A binder for this site on the DUF3263 domain-containing protein from Rhodococcus faces a mixed surface. Greasy side chains sit among charged and polar ones, across helices and a loop, so an antibody has to cover the former without stranding the latter. Every structure here was modeled, and every binding effect is a prediction drawn from those models.

Target: MTHDEHSMLAFAMKWLPYGGGDEQMLPEFGLVPSAFYQRLQTMLISRAFLGIEFATRQQLLEQCAVKLSSPAEPIRRKRKGAQIA

Starting antibody Fv: VH: DVQLQESGPSLVKPSQTLSLTCSVTGDSITLNAWSWIRKFPGNRLEYMGYVSLSGSTYYNPSLKSRISITRDTSKNQYYLDLNSVTTEDTATYYCANLFLEYWGQGTLVTVSA VL: DIVLTQSPATLSVTPGNSVSLSCRASQSVSFFLHWYQQKSHESPRLLIKYATTLESGIPSRFSGSGSGTDFTLSINSVETEDFGMYFCQQSKKESFTFGGGTKLEIK

Predicted structure:
């Protein structure tokens, strides 16, 4: 797990009890919430994922599903590589 | 690629301990959590439990007093011990990763007097 | 325990036709529902994860749908290599459970 992946996971776990840290994702990671949750979801599904409590993983995945299916904040409907690393 | 291979006795007598080994190649067992599953005659699958990266375990409550899952990181192996077996423990035993994405080939264990 | 009930128990089909297999959970498993194929003398093979996501390397004629308690595995234009057992499995809780299976056989 890369340093960036570790940091994203720690952030997500910190904010999970509070409904997510959506407003902090751009300042901390340069990511809009949809991009953050897409990357988090991919990371959590990966077989390389380690050291997270089972129930917490399930809760994070459910949060990702809700956030990715919700009508998002005013959209930055873009496919530029700058927001995808 | 990750490969899993079960090994152990094919015949165990009632009241004995069934002991199986899963040998993992292509990845370190310290980087994942590892499961045991069994399939009874008649195609019923039962999840038995897992050992985590930290060495902590989850056991199916139906087996809790009889089951032990351990590992040896120096051999890249993890183990199933099932105590006090009966003929109802006759099954094909599989090892797999935690989320059951890749499985060993399975080993049939018959419990018979 | 979360009980998964698969139907039908046996499904006979002529190659080229399409089929749907049902899995119903005794309580919501959200999207934590997975589908496996097991052929004779083989290990289970993951087909669909998280209700709808096709596993890498699985033919696109397989698809999954549903959420909560009602799930469907669909196979468009069944091929001879598709015959065998199909199982659903839930991972909502650590106490993973499997359905009783559906046998897909040639008509």
């Amino acid at each position: 797990m890369t340093h960036d992946e570790h940091s994203m996971l720690a952030f997500a776990m910190k904010w999970l009890p509070y409904g997510g840290g959506d407003e902090q994702m751009l300042p901390e990671f340069g990511l809009v919430p949809s991009a953050f949750y897409q990357r988090l979801q991919t990371m959590l599904i990966s077989r390389a994922f380690l050291g997270i409590e089972f129930a917490t993983r399930q809760q994070l995945l459910e949060q990702c599903a809700v956030k990715l299916s919700s009508p998002a904040e005013p959209i930055r409907r873009k496919r530029k590589g700058a927001q995808i690393a | 690629d990750v490969q899993l291979q079960e090994s152990g006795p094919s015949l165990v007598k009632p009241s004995q301990t069934l002991s199986l080994t899963c040998s993992v190649t292509g990845d370190s067992i310290t980087l994942n959590a590892w499961s045991w599953i069994r399939k009874f005659p008649g195609n019923r699958l039962e999840y038995m439990g897992y050992v985590s990266l930290s060495g902590s375990t989850y056991y199916n409550p139906s087996l809790k007093s009889r089951i032990s899952i351990t590992r040896d990181t120096s051999k890249n192996q993890y183990y199933l011990d099932l105590n006090s077996v009966t003929t109802e423990d006759t099954a094909t035993y599989y090892c797999a990763n935690l989320f059951l994405e890749y499985w060993g080939q399975g080993t049939l264990v018959t419990v018979s007097a | 325990d979360i009980v998964l009930t698969q139907s039908p128990a046996t499904l006979s089909v002529t190659p080229g036709n399409s089929v749907s297999l049902s899995c119903r959970a005794s309580q919501s498993v959200s999207f934590f529902l997975h589908w496996y194929q097991q052929k004779s003398h083989e290990s289970p093979r993951l087909l669909i994860k998280y209700a709808t996501t096709l596993e890498s390397g699985i033919p696109s004629r397989f698809s999954g749908s549903g959420s909560g308690t009602d799930f469907t595995l669909s196979i468009n234009s069944v091929e001879t290599e598709d015959f065998g057992m199909y199982f659903c499995q839930q991972s909502k809780k650590e106490s993973f459970t499997f359905g009783g299976g559906t046998k897909l056989e040639i008509k």

Numbering runs sequentially along each chain. Antibody residues are labeled heavy or light, and unlabeled residues belong to the target.

## Light F32D, Y50E and E94Y

Owing to light F32D, Y50E and E94Y together, the predicted complex weakened sharply. Light Phe32 had rested on Gln58, Leu61 and Glu62, light Tyr50 on Ile45 with a hydrogen bond to Arg57, and light Glu94 on Phe54. The mutant had no reliable pose, and no single mutation could be blamed.

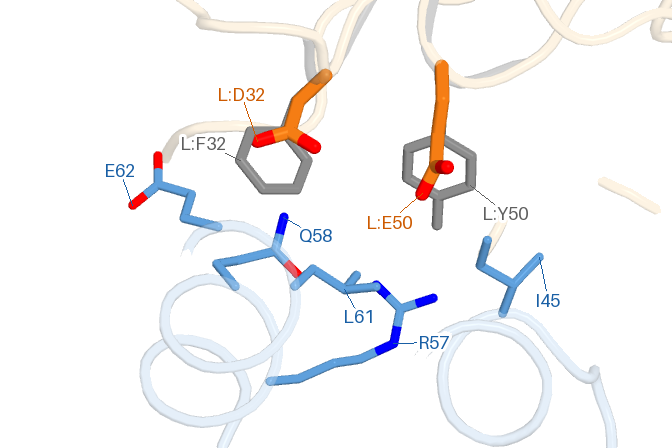
Light F32D and Y50E laid onto the earlier pose near Ile45, Arg57, Gln58, Leu61 and Glu62, with old side chains gray, new ones orange and target residues blue. These views use one predicted model apiece and draw its polar contacts as dashes; the description keeps to bonds found in a majority of the models.

## Heavy N32A with light K93G and F96K

For heavy N32A with light K93G and F96K, the computed verdict was unfavorable. Heavy Ala32 gained contact with Phe49, and light 93 still only grazed Phe54. Light Lys96 largely lost the Phe54 packing that phenylalanine had supplied, a plausible but unisolated cause.

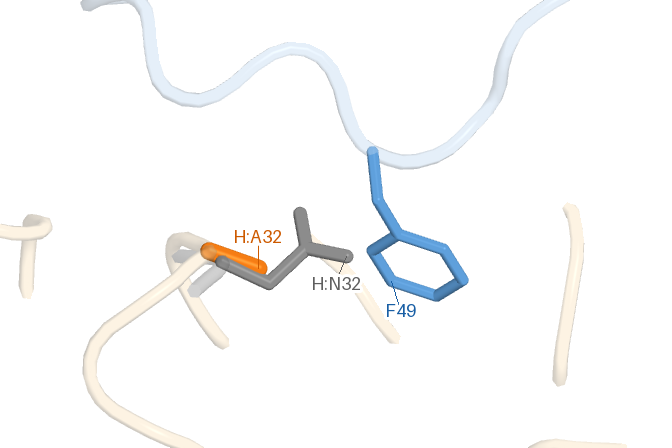
Heavy N32A near Phe49, with the old binder laid onto the new pose.

## Light E94Y

In the light E94Y mutant, the predicted interaction was weakened. This CDR-L3 glutamate had lain against Phe54, whereas tyrosine found no stable contact. New packing by heavy Leu53 and Leu98 apparently did not compensate.

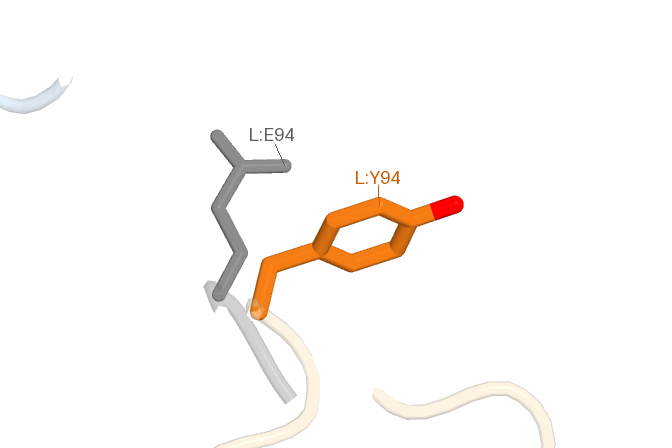
Light E94Y, with the old binder laid onto the new pose and no target residue close enough to draw.

## Light Y50K

With light Y50K, the modeled complex became far weaker. The CDR-L2 tyrosine had covered Ile45 and hydrogen-bonded to Arg57, and lysine left no dependable pose. Losing the broad ring probably hurt, perhaps compounded by positive charge near Arg57.

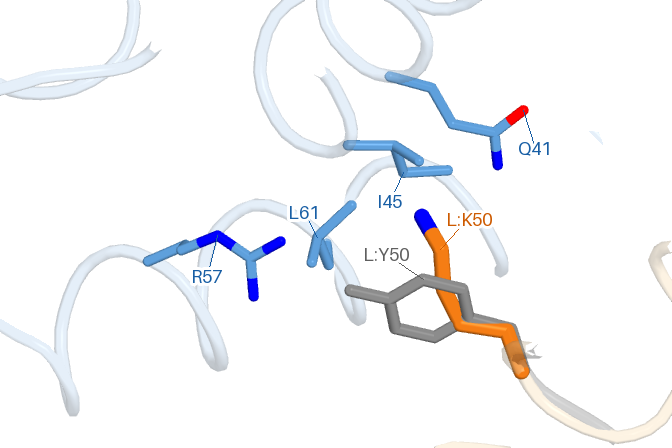
Light Y50K laid onto the earlier pose near Gln41, Ile45, Arg57 and Leu61.

## Heavy A33E

Looking at heavy A33E, the predicted verdict was favorable. The CDR-H1 alanine had made no lasting contact and glutamate merely brushed Ile52, too little to explain the gain. This mutant became the current lead.

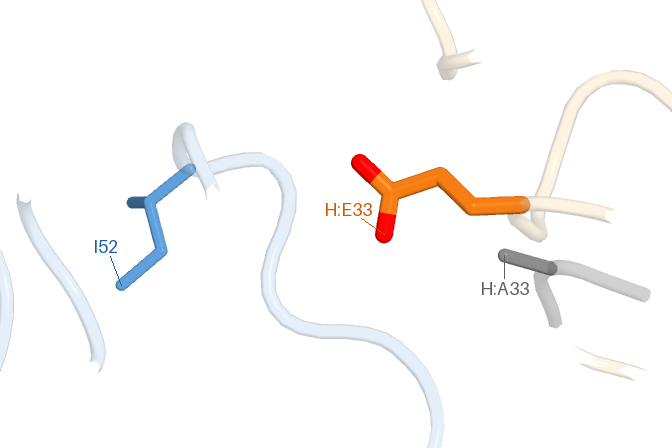
Heavy A33E beside Ile52.

## Light F31R

In the light F31R mutant, modeled binding fell below the current lead's. The CDR-L1 phenylalanine had covered Leu61 and Ala65, while arginine only skimmed Gln41 and Ile45. Uncovering that nonpolar patch likely outweighed new heavy-chain contacts with Ala48 and Phe49.

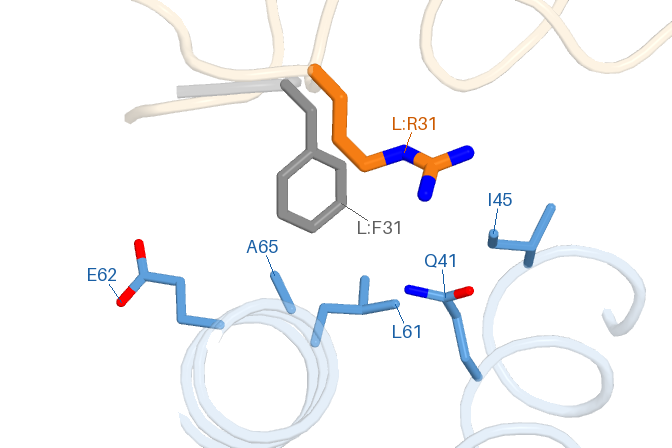
Light F31R near Gln41, Ile45, Leu61, Glu62 and Ala65.

## Heavy F99L

Owing to heavy F99L, the predicted complex strengthened. In CDR-H3, phenylalanine had pressed on Ala48 and Arg57, and leucine kept only Arg57. However, heavy Glu33 gained a hydrogen bond to the Phe54 backbone, heavy Leu53 met Glu53, and heavy Asn97 met Phe49. The smaller side chain may have let its neighbors settle closer. The mutation joined heavy A33E in the current lead.

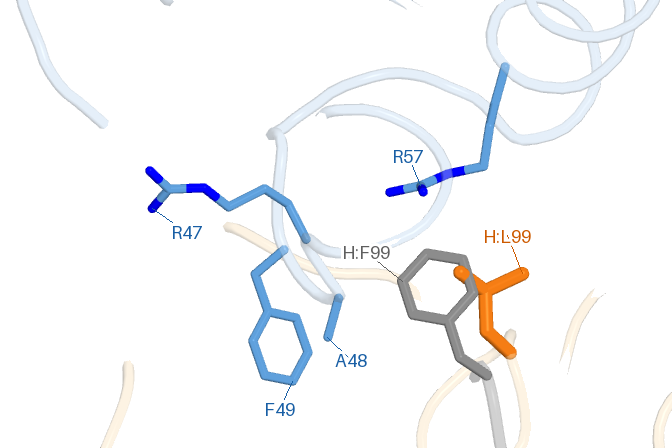
Heavy F99L near Arg47, Ala48, Phe49 and Arg57.

## Heavy L99K

For heavy L99K, the computed verdict was unfavorable. Lysine traded leucine's packing on Arg57 for contact with Ala48 and hydrogen bonds to the backbone of Leu44, Ile45 and Arg47. Heavy Glu33 also formed a salt bridge with Arg57. Stripping water from a charged group may have cost more than these bonds repaid.

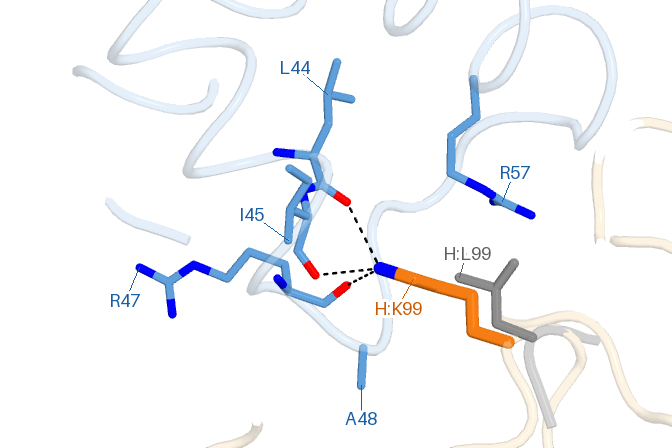
Heavy L99K among Leu44, Ile45, Arg47, Ala48 and Arg57.

## Heavy Y102H

In the heavy Y102H mutant, the predicted interaction was preserved. Both CDR-H3 rings lay against Phe49, suggesting that either could serve. The current lead kept tyrosine.

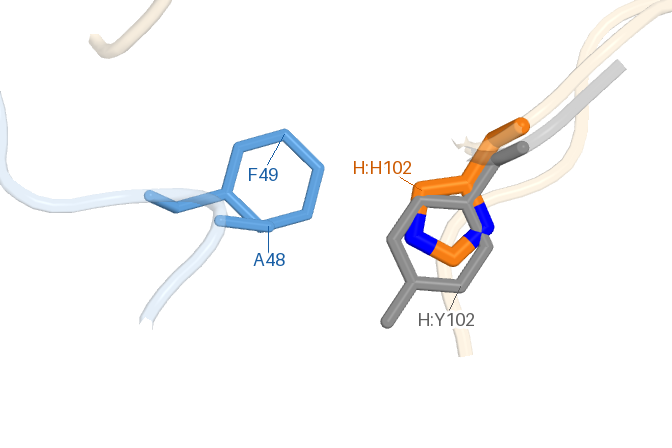
Heavy Y102H near Ala48 and Phe49.

## Light F32I

With light F32I, the modeled complex weakened. The CDR-L1 phenylalanine had spanned Gln58, Leu61 and Glu62, but isoleucine scarcely reached Gln58. Light Phe31 also left Ala65, and light Lys92 lost its salt bridge to Glu62. Being hydrophobic was apparently insufficient without the ring's flat face and reach.

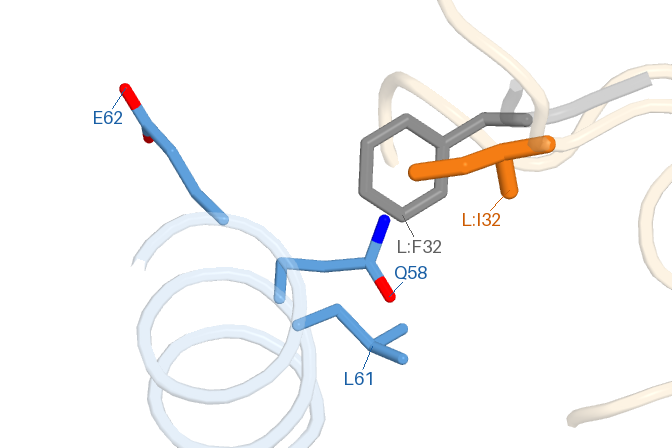
Light F32I near Gln58, Leu61 and Glu62.

## Light Y50V

Looking at light Y50V, the predicted verdict was strongly unfavorable. In the current lead, tyrosine bridged Ile45 and Leu61, whereas valine reached only Ile45. Since valine is uncharged, the missing ring looked like the common thread with the lysine mutant.

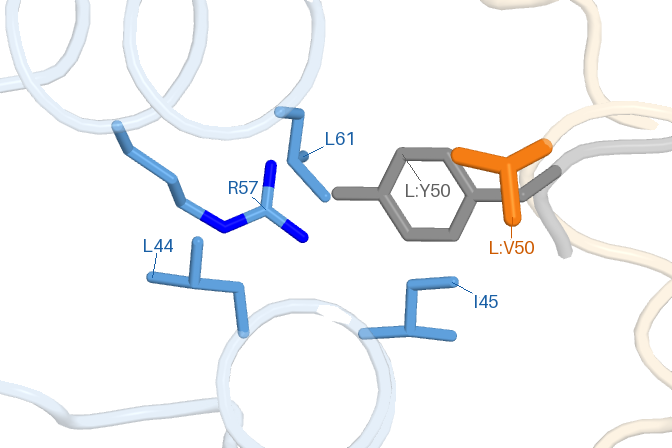
Light Y50V near Leu44, Ile45, Arg57 and Leu61.

## Heavy L53V

In the heavy L53V mutant, computed binding held about steady. The CDR-H2 leucine had run along Gly51, Ile52 and Glu53, and valine retained just Gly51, so the other two contacts seemed dispensable. Leucine stayed in the current lead.

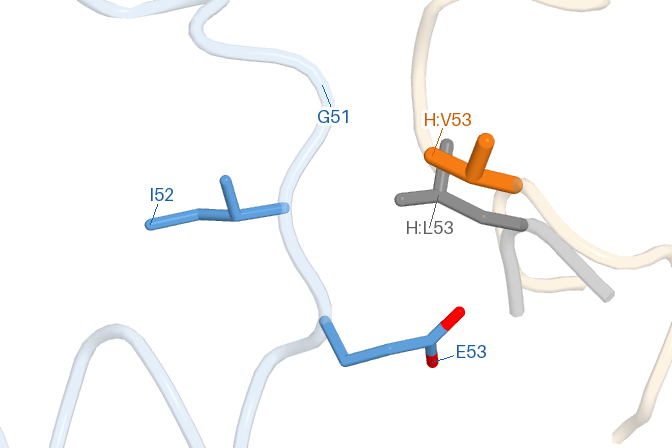
Heavy L53V beside Gly51, Ile52 and Glu53.

## Heavy S52T with light E94Q and F96Y

Owing to heavy S52T with light E94Q and F96Y, the predicted complex weakened greatly. Both light positions still leaned on Phe54, while heavy 52 lost a faint touch on Glu53. Heavy Glu33 lost its bond to the Phe54 backbone, and heavy Val2 left Phe49. Those losses may have mattered, but could not be traced to one mutation.

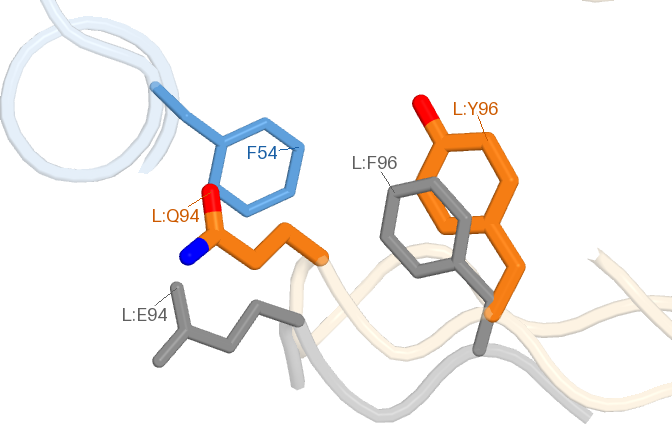
Light E94Q and F96Y around Phe54.

## Heavy S52R, E101D and Y102H

For heavy S52R, E101D and Y102H, the computed verdict was favorable, and all three entered the current lead. Heavy Arg52, like serine, only grazed Glu53. Heavy Asp101 eased away from Ala48, which heavy Leu99 now met, and heavy His102 stayed on Phe49.

Heavy Y102H had been neutral alone, pointing to the other two or the combination. Arginine might offset the negative charges of heavy Glu33 and the target's Glu53, but no salt bridge appeared, and the contacts gave no clear explanation.

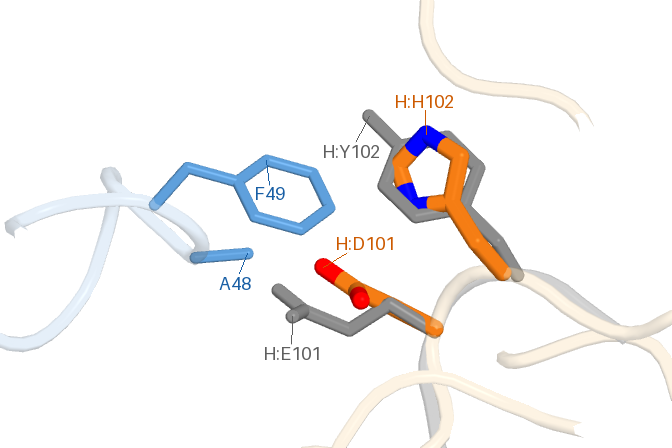
Heavy Y102H and E101D near Ala48 and Phe49.

## Heavy L53W

In the heavy L53W mutant, the predicted interaction was weakened. Tryptophan added Phe49 to leucine's contacts with Gly51, Ile52 and Glu53, but the pose shifted, parting heavy Val2 from Phe49 and heavy Glu33 from Glu53. Despite new contacts elsewhere, the bulk probably disturbed the overall fit.

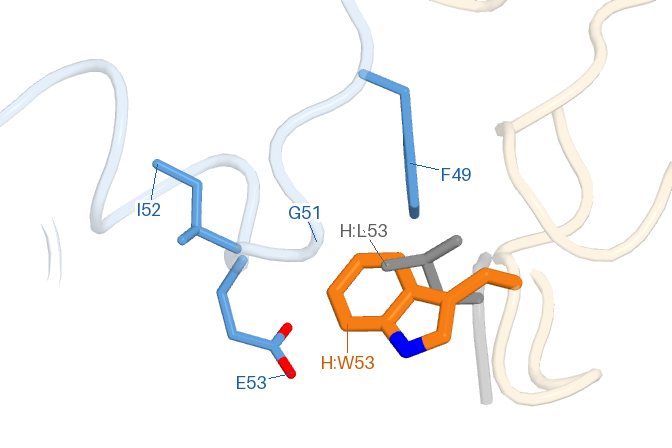
Heavy L53W near Phe49, Gly51, Ile52 and Glu53, with the old binder laid onto the new pose.

## Heavy N32I and L53K with light F32N

With heavy N32I and L53K plus light F32N, the modeled complex became much weaker. Heavy 32 let go of Phe49, heavy Lys53 kept only a trace of contact with Gly51, and light Asn32 exchanged broad helix packing for a hydrogen bond to Gln58. Heavy Glu33 lost its backbone bond too. The damage may have been shared.

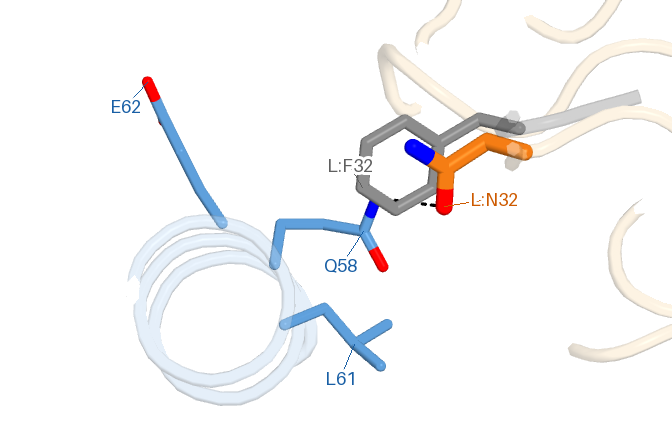
Light F32N near Gln58, Leu61 and Glu62.

## Light F32Y

Looking at light F32Y, the predicted verdict was neutral. Tyrosine kept the ring's packing on Gln58, Leu61 and Glu62 and added a hydrogen bond to Glu62. Backbone hydrogen bonds appeared elsewhere, while light Phe31 slipped off Ala65. The ring seemed to be what counted, and the current lead retained phenylalanine.

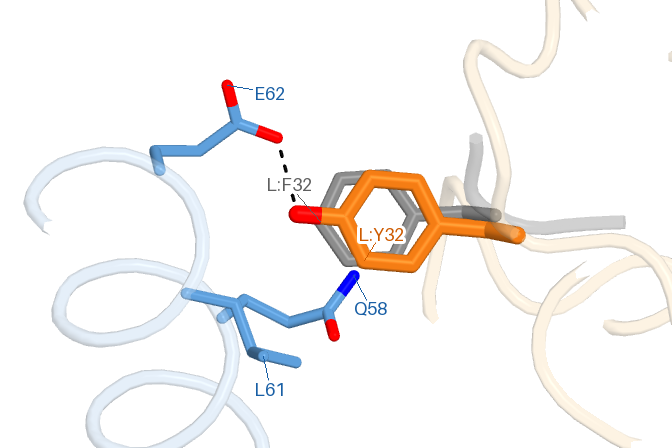
Light F32Y against Gln58, Leu61 and Glu62.

## What this target wants

The best design carried heavy A33E, S52R, F99L, E101D and Y102H, with the light chain unchanged. It had a confidently modeled interface and was predicted to bind far better than the start.

Final antibody Fv: VH: DVQLQESGPSLVKPSQTLSLTCSVTGDSITLNEWSWIRKFPGNRLEYMGYVRLSGSTYYNPSLKSRISITRDTSKNQYYLDLNSVTTEDTATYYCANLLLDHWGQGTLVTVSA VL: DIVLTQSPATLSVTPGNSVSLSCRASQSVSFFLHWYQQKSHESPRLLIKYATTLESGIPSRFSGSGSGTDFTLSINSVETEDFGMYFCQQSKKESFTFGGGTKLEIK

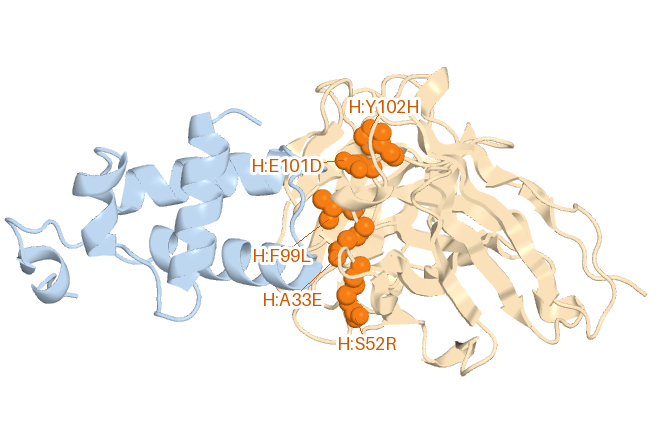
The final complex, with the target pale blue, the antibody pale orange and side chains that differ from the start as orange spheres.

On the helices, the predictions favored light-chain aromatics: tyrosine at 50 over Ile45 and Leu61, phenylalanine at 31 over Leu61 and Ala65, and phenylalanine or tyrosine at 32 across Gln58, Leu61 and Glu62. Light Lys92 supplied a salt bridge to Glu62, while light Glu94, light Phe96 and heavy Leu98 surrounded Phe54.

Around the loop, they favored leucine at heavy 99 against Ala48 and Arg57, leucine or valine at heavy 53, tyrosine or histidine at heavy 102 against Phe49, and glutamate at heavy 33 bonding to the Phe54 backbone. Heavy Arg52 and Asp101 were supported only as part of a combination.

The predictions disfavored replacing the rings at light 31, 32 and 50 with charged or smaller aliphatic side chains, and adding bulk at heavy 53 or light 94. They also disfavored lysine at heavy 99, where extra hydrogen bonds did not make up for losing a well-fitted nonpolar side chain.